Side-chain requirements of a minibinder against a MarR family regulator

The target was a DNA-binding MarR family transcriptional regulator from Actinomycetes.

Target sequence: MTHDAAVAEGGAADAGVASAAELAGSLRTVVGRLSHQLRVPAASQGVTPTRLSALIALERAGVLRPSVLAASLGITPASTSRLVESLESEAWVNRGVDPDDGRACLLSLTAEGSAMLARLRSETDSMLADDLAALAPEARRTLADALPVLIELADRWVAPTRDE

Starting minibinder sequence: MSREYLAQYFDDEYILDLFLEFLDEYEDGLFRASDGDSPEEIFAQFVNATKKLYGDWFSEEEKEKYYQLFLKVLAARA

The two are predicted to dock like this:
Amino acid sequence: MTHDAAVAEGGAADAGVASAAELAGSLRTVVGRLSHQLRVPAASQGVTPTRLSALIALERAGVLRPSVLAASLGITPASTSRLVESLESEAWVNRGVDPDDGRACLLSLTAEGSAMLARLRSETDSMLADDLAALAPEARRTLADALPVLIELADRWVAPTRDE
Amino acid sequence: MSREYLAQYFDDEYILDLFLEFLDEYEDGLFRASDGDSPEEIFAQFVNATKKLYGDWFSEEEKEKYYQLFLKVLAARA
Repeated sequence: MTHDAAVAEGGAADAGVASAAELAGSLRTVVGRLSHQLRVPAASQGVTPTRLSALIALERAGVLRPSVLAASLGITPASTSRLVESLESEAWVNRGVDPDDGRACLLSLTAEGSAMLARLRSETDSMLADDLAALAPEARRTLADALPVLIELADRWVAPTRDE
Repeated sequence: MSREYLAQYFDDEYILDLFLEFLDEYEDGLFRASDGDSPEEIFAQFVNATKKLYGDWFSEEEKEKYYQLFLKVLAARA
């Protein structure tokens, strides 16, 4: 009986509509567990959440100034400098000179950094595909039917992190 | 402090795991830009970085609780 009663016992949810609060608690727990599992490949390779966020931000933008990266991550310029040094030491990030302002620094992913992100995505997708394949076809269908609802919810609460 | 000791302060294991990862990044010097950074400034960076990655999952009450726990960890690691 480790499953949330509302999740594991559809009959209880059907017999009485679970309150929004009850459903929210169950969903938060499940989403947290799944989110944690999705980061396992990155964590196993020493890619912490902040490092991963930086690599993703650089991939999306192509090139960023350190100040823009700092703002994107919500950390200080000094912390960003230490983060960038760490990523440079792994050969994942390059530091270059802004051609329009020779005093300014530009950050970008190396080929190795891009390959690292691609590998992490592939490992995560493979892990998920194996887990999904182990489900009964009916369970997979139920999950697929729920995706539009989950997408709608995610769109509502991700607005502050929208791309600039 | 052990994971088991810290777990008593968290309702959700994934939040505990985020906190433990913060402590690792803190020990590695990521959030500690200088010796003079205050614990409050360092913790604020964790909150901001977590928000950027996962969205805003923490209530203001939870943020205060985890900040006090961070202070306990700092005192214990003297």

All structures and binding effects were predicted by computation, and none was measured.

Round 1. Upon G29K, the complex was predicted to form less readily than with the starting design, which remained the parent sequence, the best design so far. Binder G29 lay in a loop that grazed target R82. The variant could not be placed reliably, but lysine may have been repelled by that arginine or strained a turn suited to glycine.

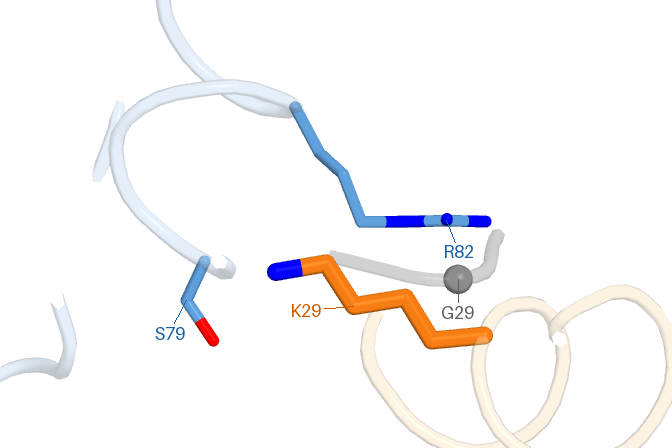
G29K overlaid on the parent pose near target S79 and R82, with the old side chain gray, the new one orange and target residues blue. These views use one predicted model apiece and draw its polar contacts as dashes; the text counts only contacts that most of the models share.

Round 2. With L30H, the target was expected to be held more weakly, and the edit was dropped. In the same binder loop, L30 had rested against target T50 and L83 while its backbone hydrogen-bonded to target S79. No dependable arrangement emerged for histidine, whose polar ring probably suited this patch less well.

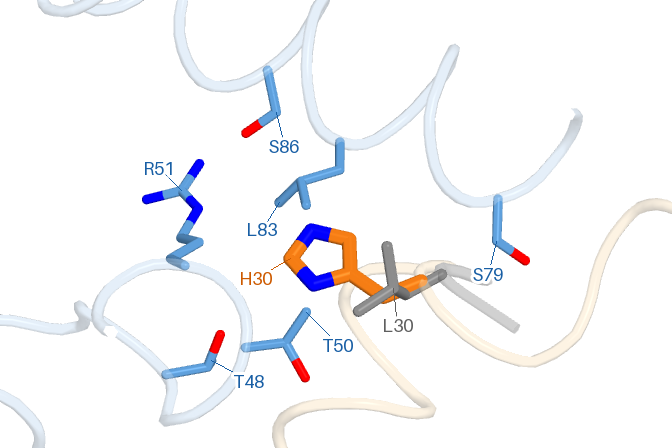
L30H among target T50, R51, S79 and L83.

Round 3. The computed effect of D17H was weaker binding, so the parent sequence stood. D17, on the binder's second helix, had lain against target H36. The variant's contacts were uncertain, although a small carboxylate plausibly complemented that histidine better than a second imidazole did.

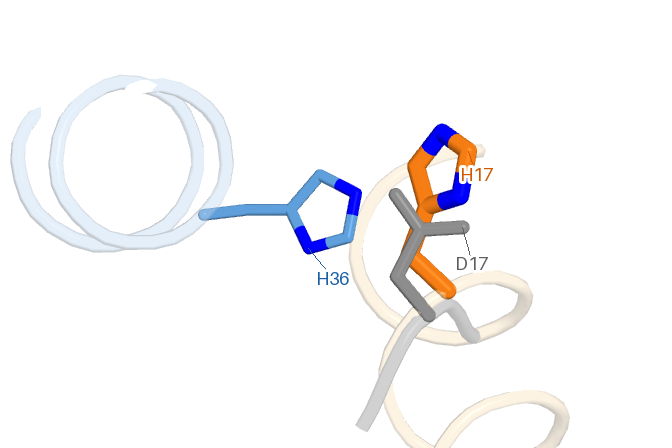
D17H beside target H36.

Round 4. Upon Q45F/Y54W, the modelled complex formed less readily, and neither edit was kept. On the binder's third helix, Q45 had hydrogen-bonded to target T76 and S79, while Y54 had touched target S35 and bonded to target R39. Phenylalanine cannot make glutamine's side-chain hydrogen bonds, and tryptophan needs more room than tyrosine. Either could have been responsible, and the bound geometry was unresolved.

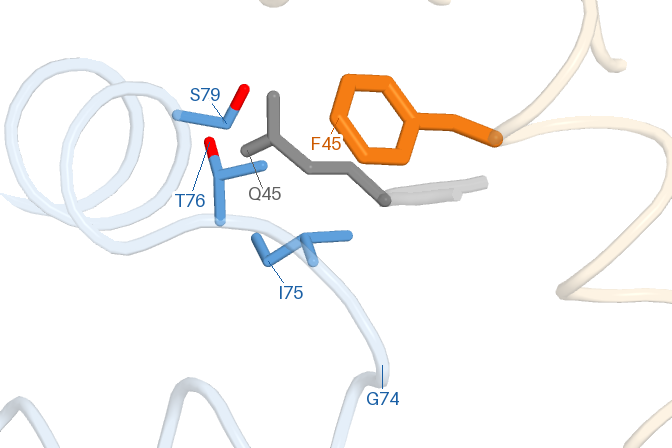
Q45F near target G74, I75, T76 and S79.

Round 5. Had E25Y/L30N been adopted, the target would have been held more weakly, according to the prediction. E25, on the binder's second helix, had hydrogen-bonded to target T48 and T50, including the backbone of the latter. The variant had no trustworthy placement. Tyrosine may have disrupted these bonds, and asparagine may have given up the nonpolar contact of binder L30, but the two effects could not be separated.

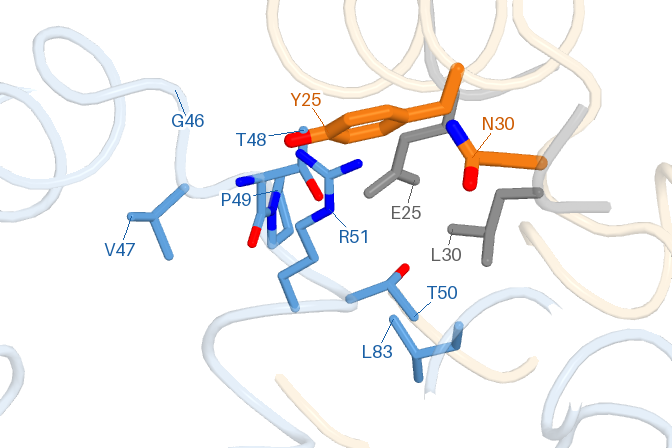
E25Y/L30N overlaid on the parent pose near target T48, T50, R51 and L83.

Round 6. The predicted effect of Y14F was stronger binding, and the edit entered the parent sequence. On the binder's second helix, Y14 had met target G32 and H36, whereas F14 retained only G32. Binder Q45 also lost its packing against target I75. These losses did not explain the gain, though removing the hydroxyl may have made the ring easier to bury.

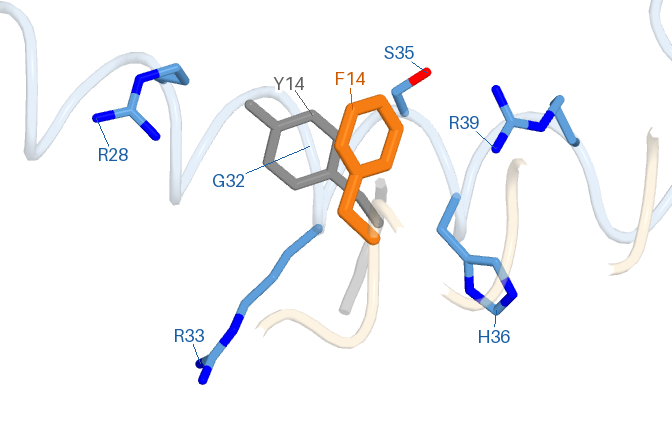
Y14F near target G32, R33, S35 and H36.

Round 7. Upon E25F/F31L, the complex was predicted to form far less readily, and the pair was discarded. Binder E25 had supplied hydrogen bonds to target T48 and T50, while binder loop residue F31 had only brushed target T50, I75 and S79. The new contacts could not be established. Loss of the glutamate's bonds was a plausible cause, but a cost from shrinking F31 was not excluded.

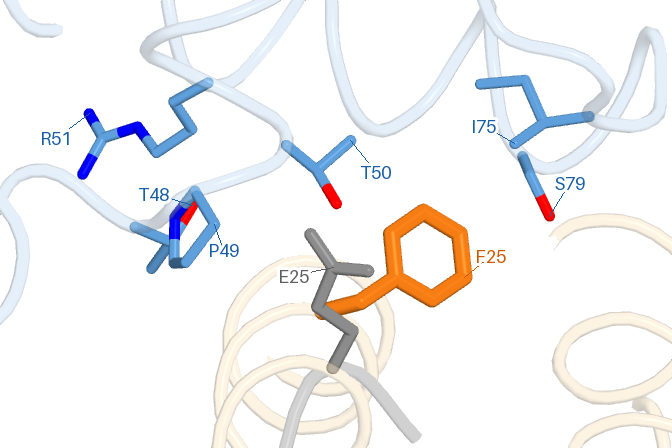
E25F near target T48, P49, T50 and R51.

Round 8. With D28Q, the target was expected to be held more tightly, and the edit was carried forward. At the end of the binder's second helix, aspartate and glutamine alike made only marginal contact with target T48, and a hydrogen bond from binder S34 to target R82 disappeared. The contacts thus offered no explanation, although glutamine's greater preference for helices may have helped.

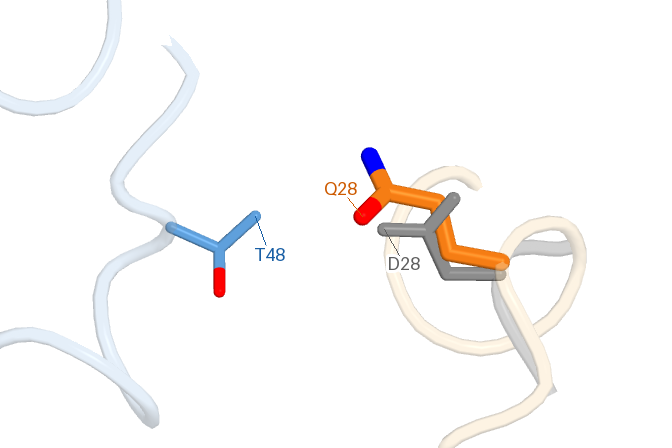
D28Q beside target T48.

Round 9. The computed effect of A49V was that binding became neither appreciably stronger nor weaker, and the parent sequence was retained. A49, on the binder's third helix, had scarcely reached target L73, G74 and I75, whereas valine packed against target P49 and T50. Gains elsewhere included a salt bridge from binder E21 to target R39. They may have been offset by lost packing of binder E21 on target H36 and of binder K52 on target G74.

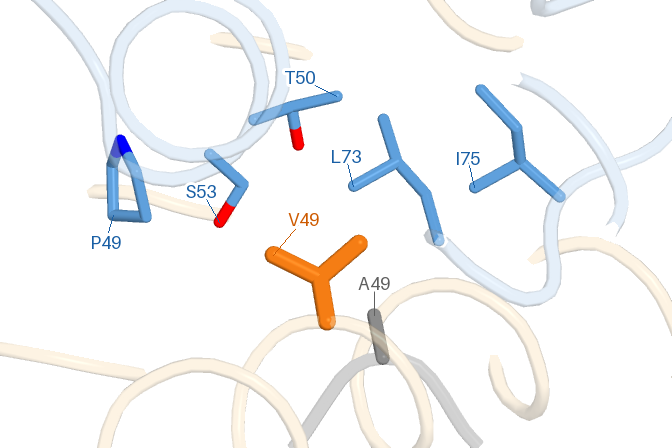
A49V among target P49, T50, S53, L73 and I75.

Round 10. Upon L53K/W57I, the modelled complex formed much less readily, and both edits were rejected. L53, on the binder's third helix, had lightly touched target R39, P49 and S53, and lysine brought a positive charge close to that arginine. Binder loop residue W57 had covered target T29 and G32, whereas isoleucine merely grazed target R28. Binder Y54 also lost contact with target S35. Repulsion and reduced packing may both have contributed.

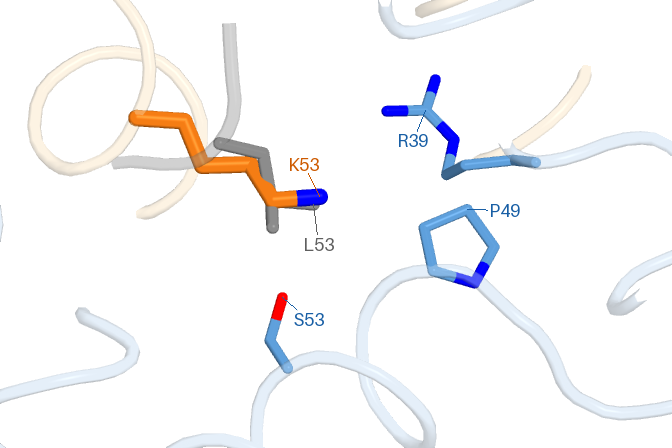
L53K near target R39, P49 and S53.

Round 11. Had E25L been adopted, the predicted hold on the target would have been far weaker. No reliable complex was obtained, but this single edit isolated the importance of binder E25. Leucine, like the tyrosine and phenylalanine tried there earlier, lacks a carboxylate, which suggested that target T48 and T50 needed its hydrogen bonds more than they needed nonpolar bulk.

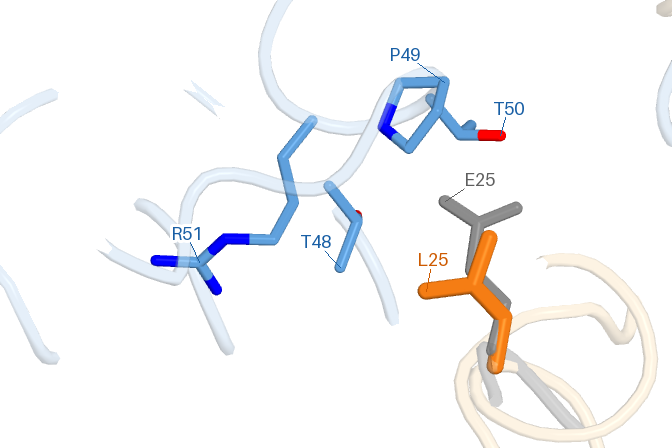
E25L overlaid on the parent pose near target T48, P49, T50 and R51.

Round 12. The expected effect of Q28T/W57S was much weaker binding, and the parent sequence was unchanged. Binder Q28 had only skimmed target T48, while binder W57 had lain across target T29 and G32. The variant's position was uncertain. Serine probably could not replace the broad indole surface, and the branched threonine may have unsettled the helix end, so neither edit could be blamed alone.

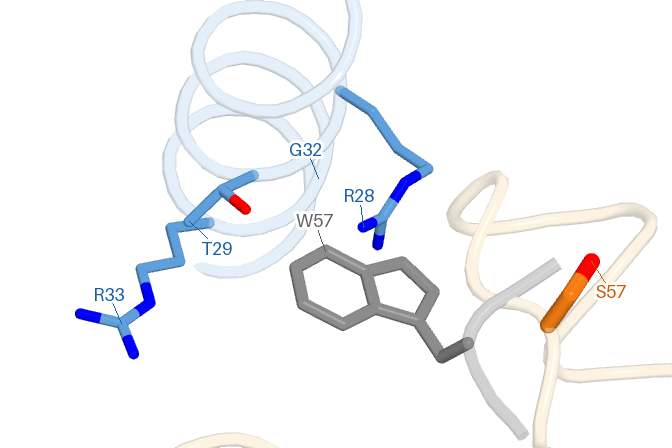
W57S overlaid on the parent pose near target R28, T29, G32 and R33.

Round 13. Upon D37P/A49K, the complex was predicted to form far less readily, and the pair was set aside. Binder loop residue D37 had no persistent partner on the target, and binder A49 had sat at the edge of target L73, G74 and I75. Lysine may have been too long and charged for that largely nonpolar site, or proline may have distorted the loop. There was no credible bound structure to decide between them.

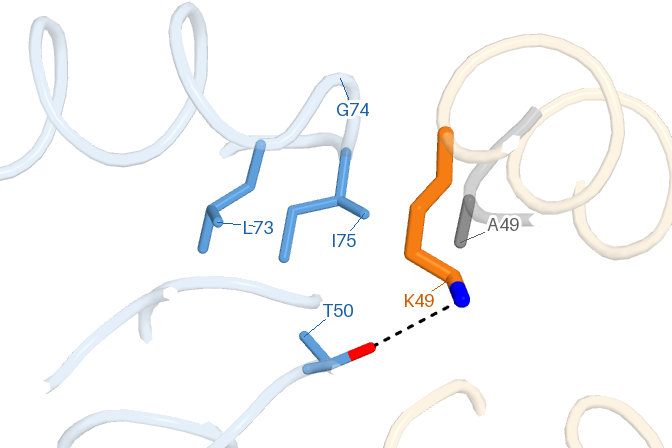
A49K among target T50, L73, G74 and I75.

Round 14. With A49V/D56Y, the target was expected to be held more tightly, and both edits joined the parent sequence. Like the alanine before it, binder V49 made only light contacts, here with target T50, L73 and I75. Binder loop residue D56 had grazed target R28, while Y56 found no steady partner. Binder L53 settled against target P49 and S53, and binder K52 left target G74. Because A49V alone had been neutral in the same parent sequence, the gain appeared to require D56Y, perhaps acting indirectly or together with the valine.

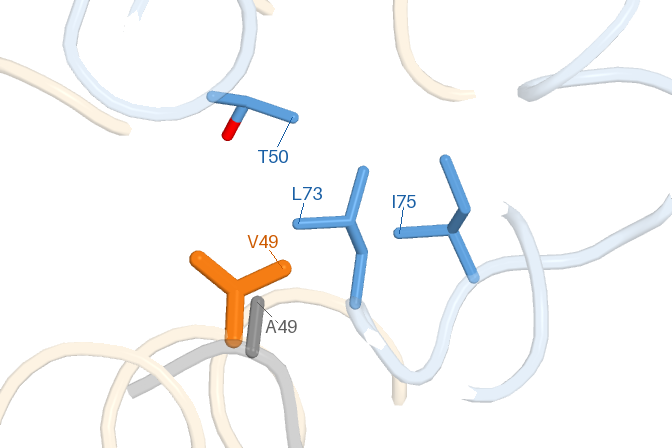
A49V near target T50, L73 and I75.

Round 15. The computed effect of Y54F was far weaker binding, and tyrosine was retained. On the binder's third helix, phenylalanine kept the packing against target S35, H36 and R39 and added target P49. Elsewhere, binder K52 regained target G74, but binder G29 lost its backbone hydrogen bond to target R82, and binder L53 lost contact with target R39. The hydroxyl seemed to matter, yet its bond to target R39, seen in the starting design, was not evident in the parent sequence, so the contacts did not fully explain so large a loss.

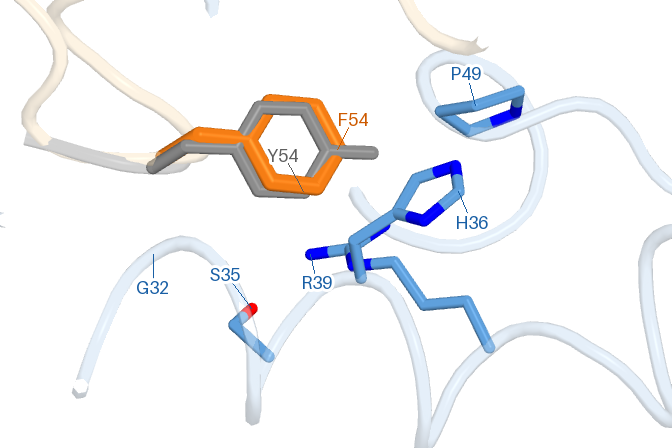
Y54F near target S35, H36, R39 and P49.

The best design overall was that of round 14, which carried Y14F/D28Q/A49V/D56Y and was predicted to bind far better than the starting design, with a confidently modelled interface.

Final sequence: MSREYLAQYFDDEFILDLFLEFLDEYEQGLFRASDGDSPEEIFAQFVNVTKKLYGYWFSEEEKEKYYQLFLKVLAARA

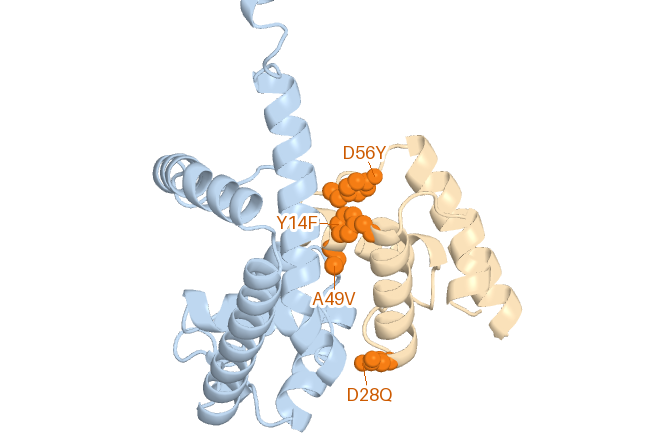
The whole final complex, with the target pale blue, the binder pale orange and the side chains changed by Y14F/D28Q/A49V/D56Y shown as orange spheres.

Taken together, the predictions favored a binder that combined well-placed polar groups with nonpolar packing. The clearest requirements were glutamate at binder position 25, hydrogen-bonded to target T48 and T50, and tyrosine at position 54, against target S35, H36 and R39. Single edits also supported keeping binder D17 beside target H36, along with a flexible G29 and a nonpolar L30 in the binder loop whose backbone bonded to target S79 and R82. Paired edits gave less direct support for a hydrogen-bonding Q45, an aliphatic L53 and a large aromatic W57 on the binder, although W57 was not among the final contacts.

Around these positions, the predictions favored binder F14, Q28, and V49 together with Y56, none of which gained an obvious direct contact. They disfavored replacing the carboxylate of binder E25 with a hydrophobic group or removing the hydroxyl of binder Y54. They also disfavored every variant that introduced lysine, whether near target R82 or, in paired edits, near target R39 or the patch formed by target L73 and I75.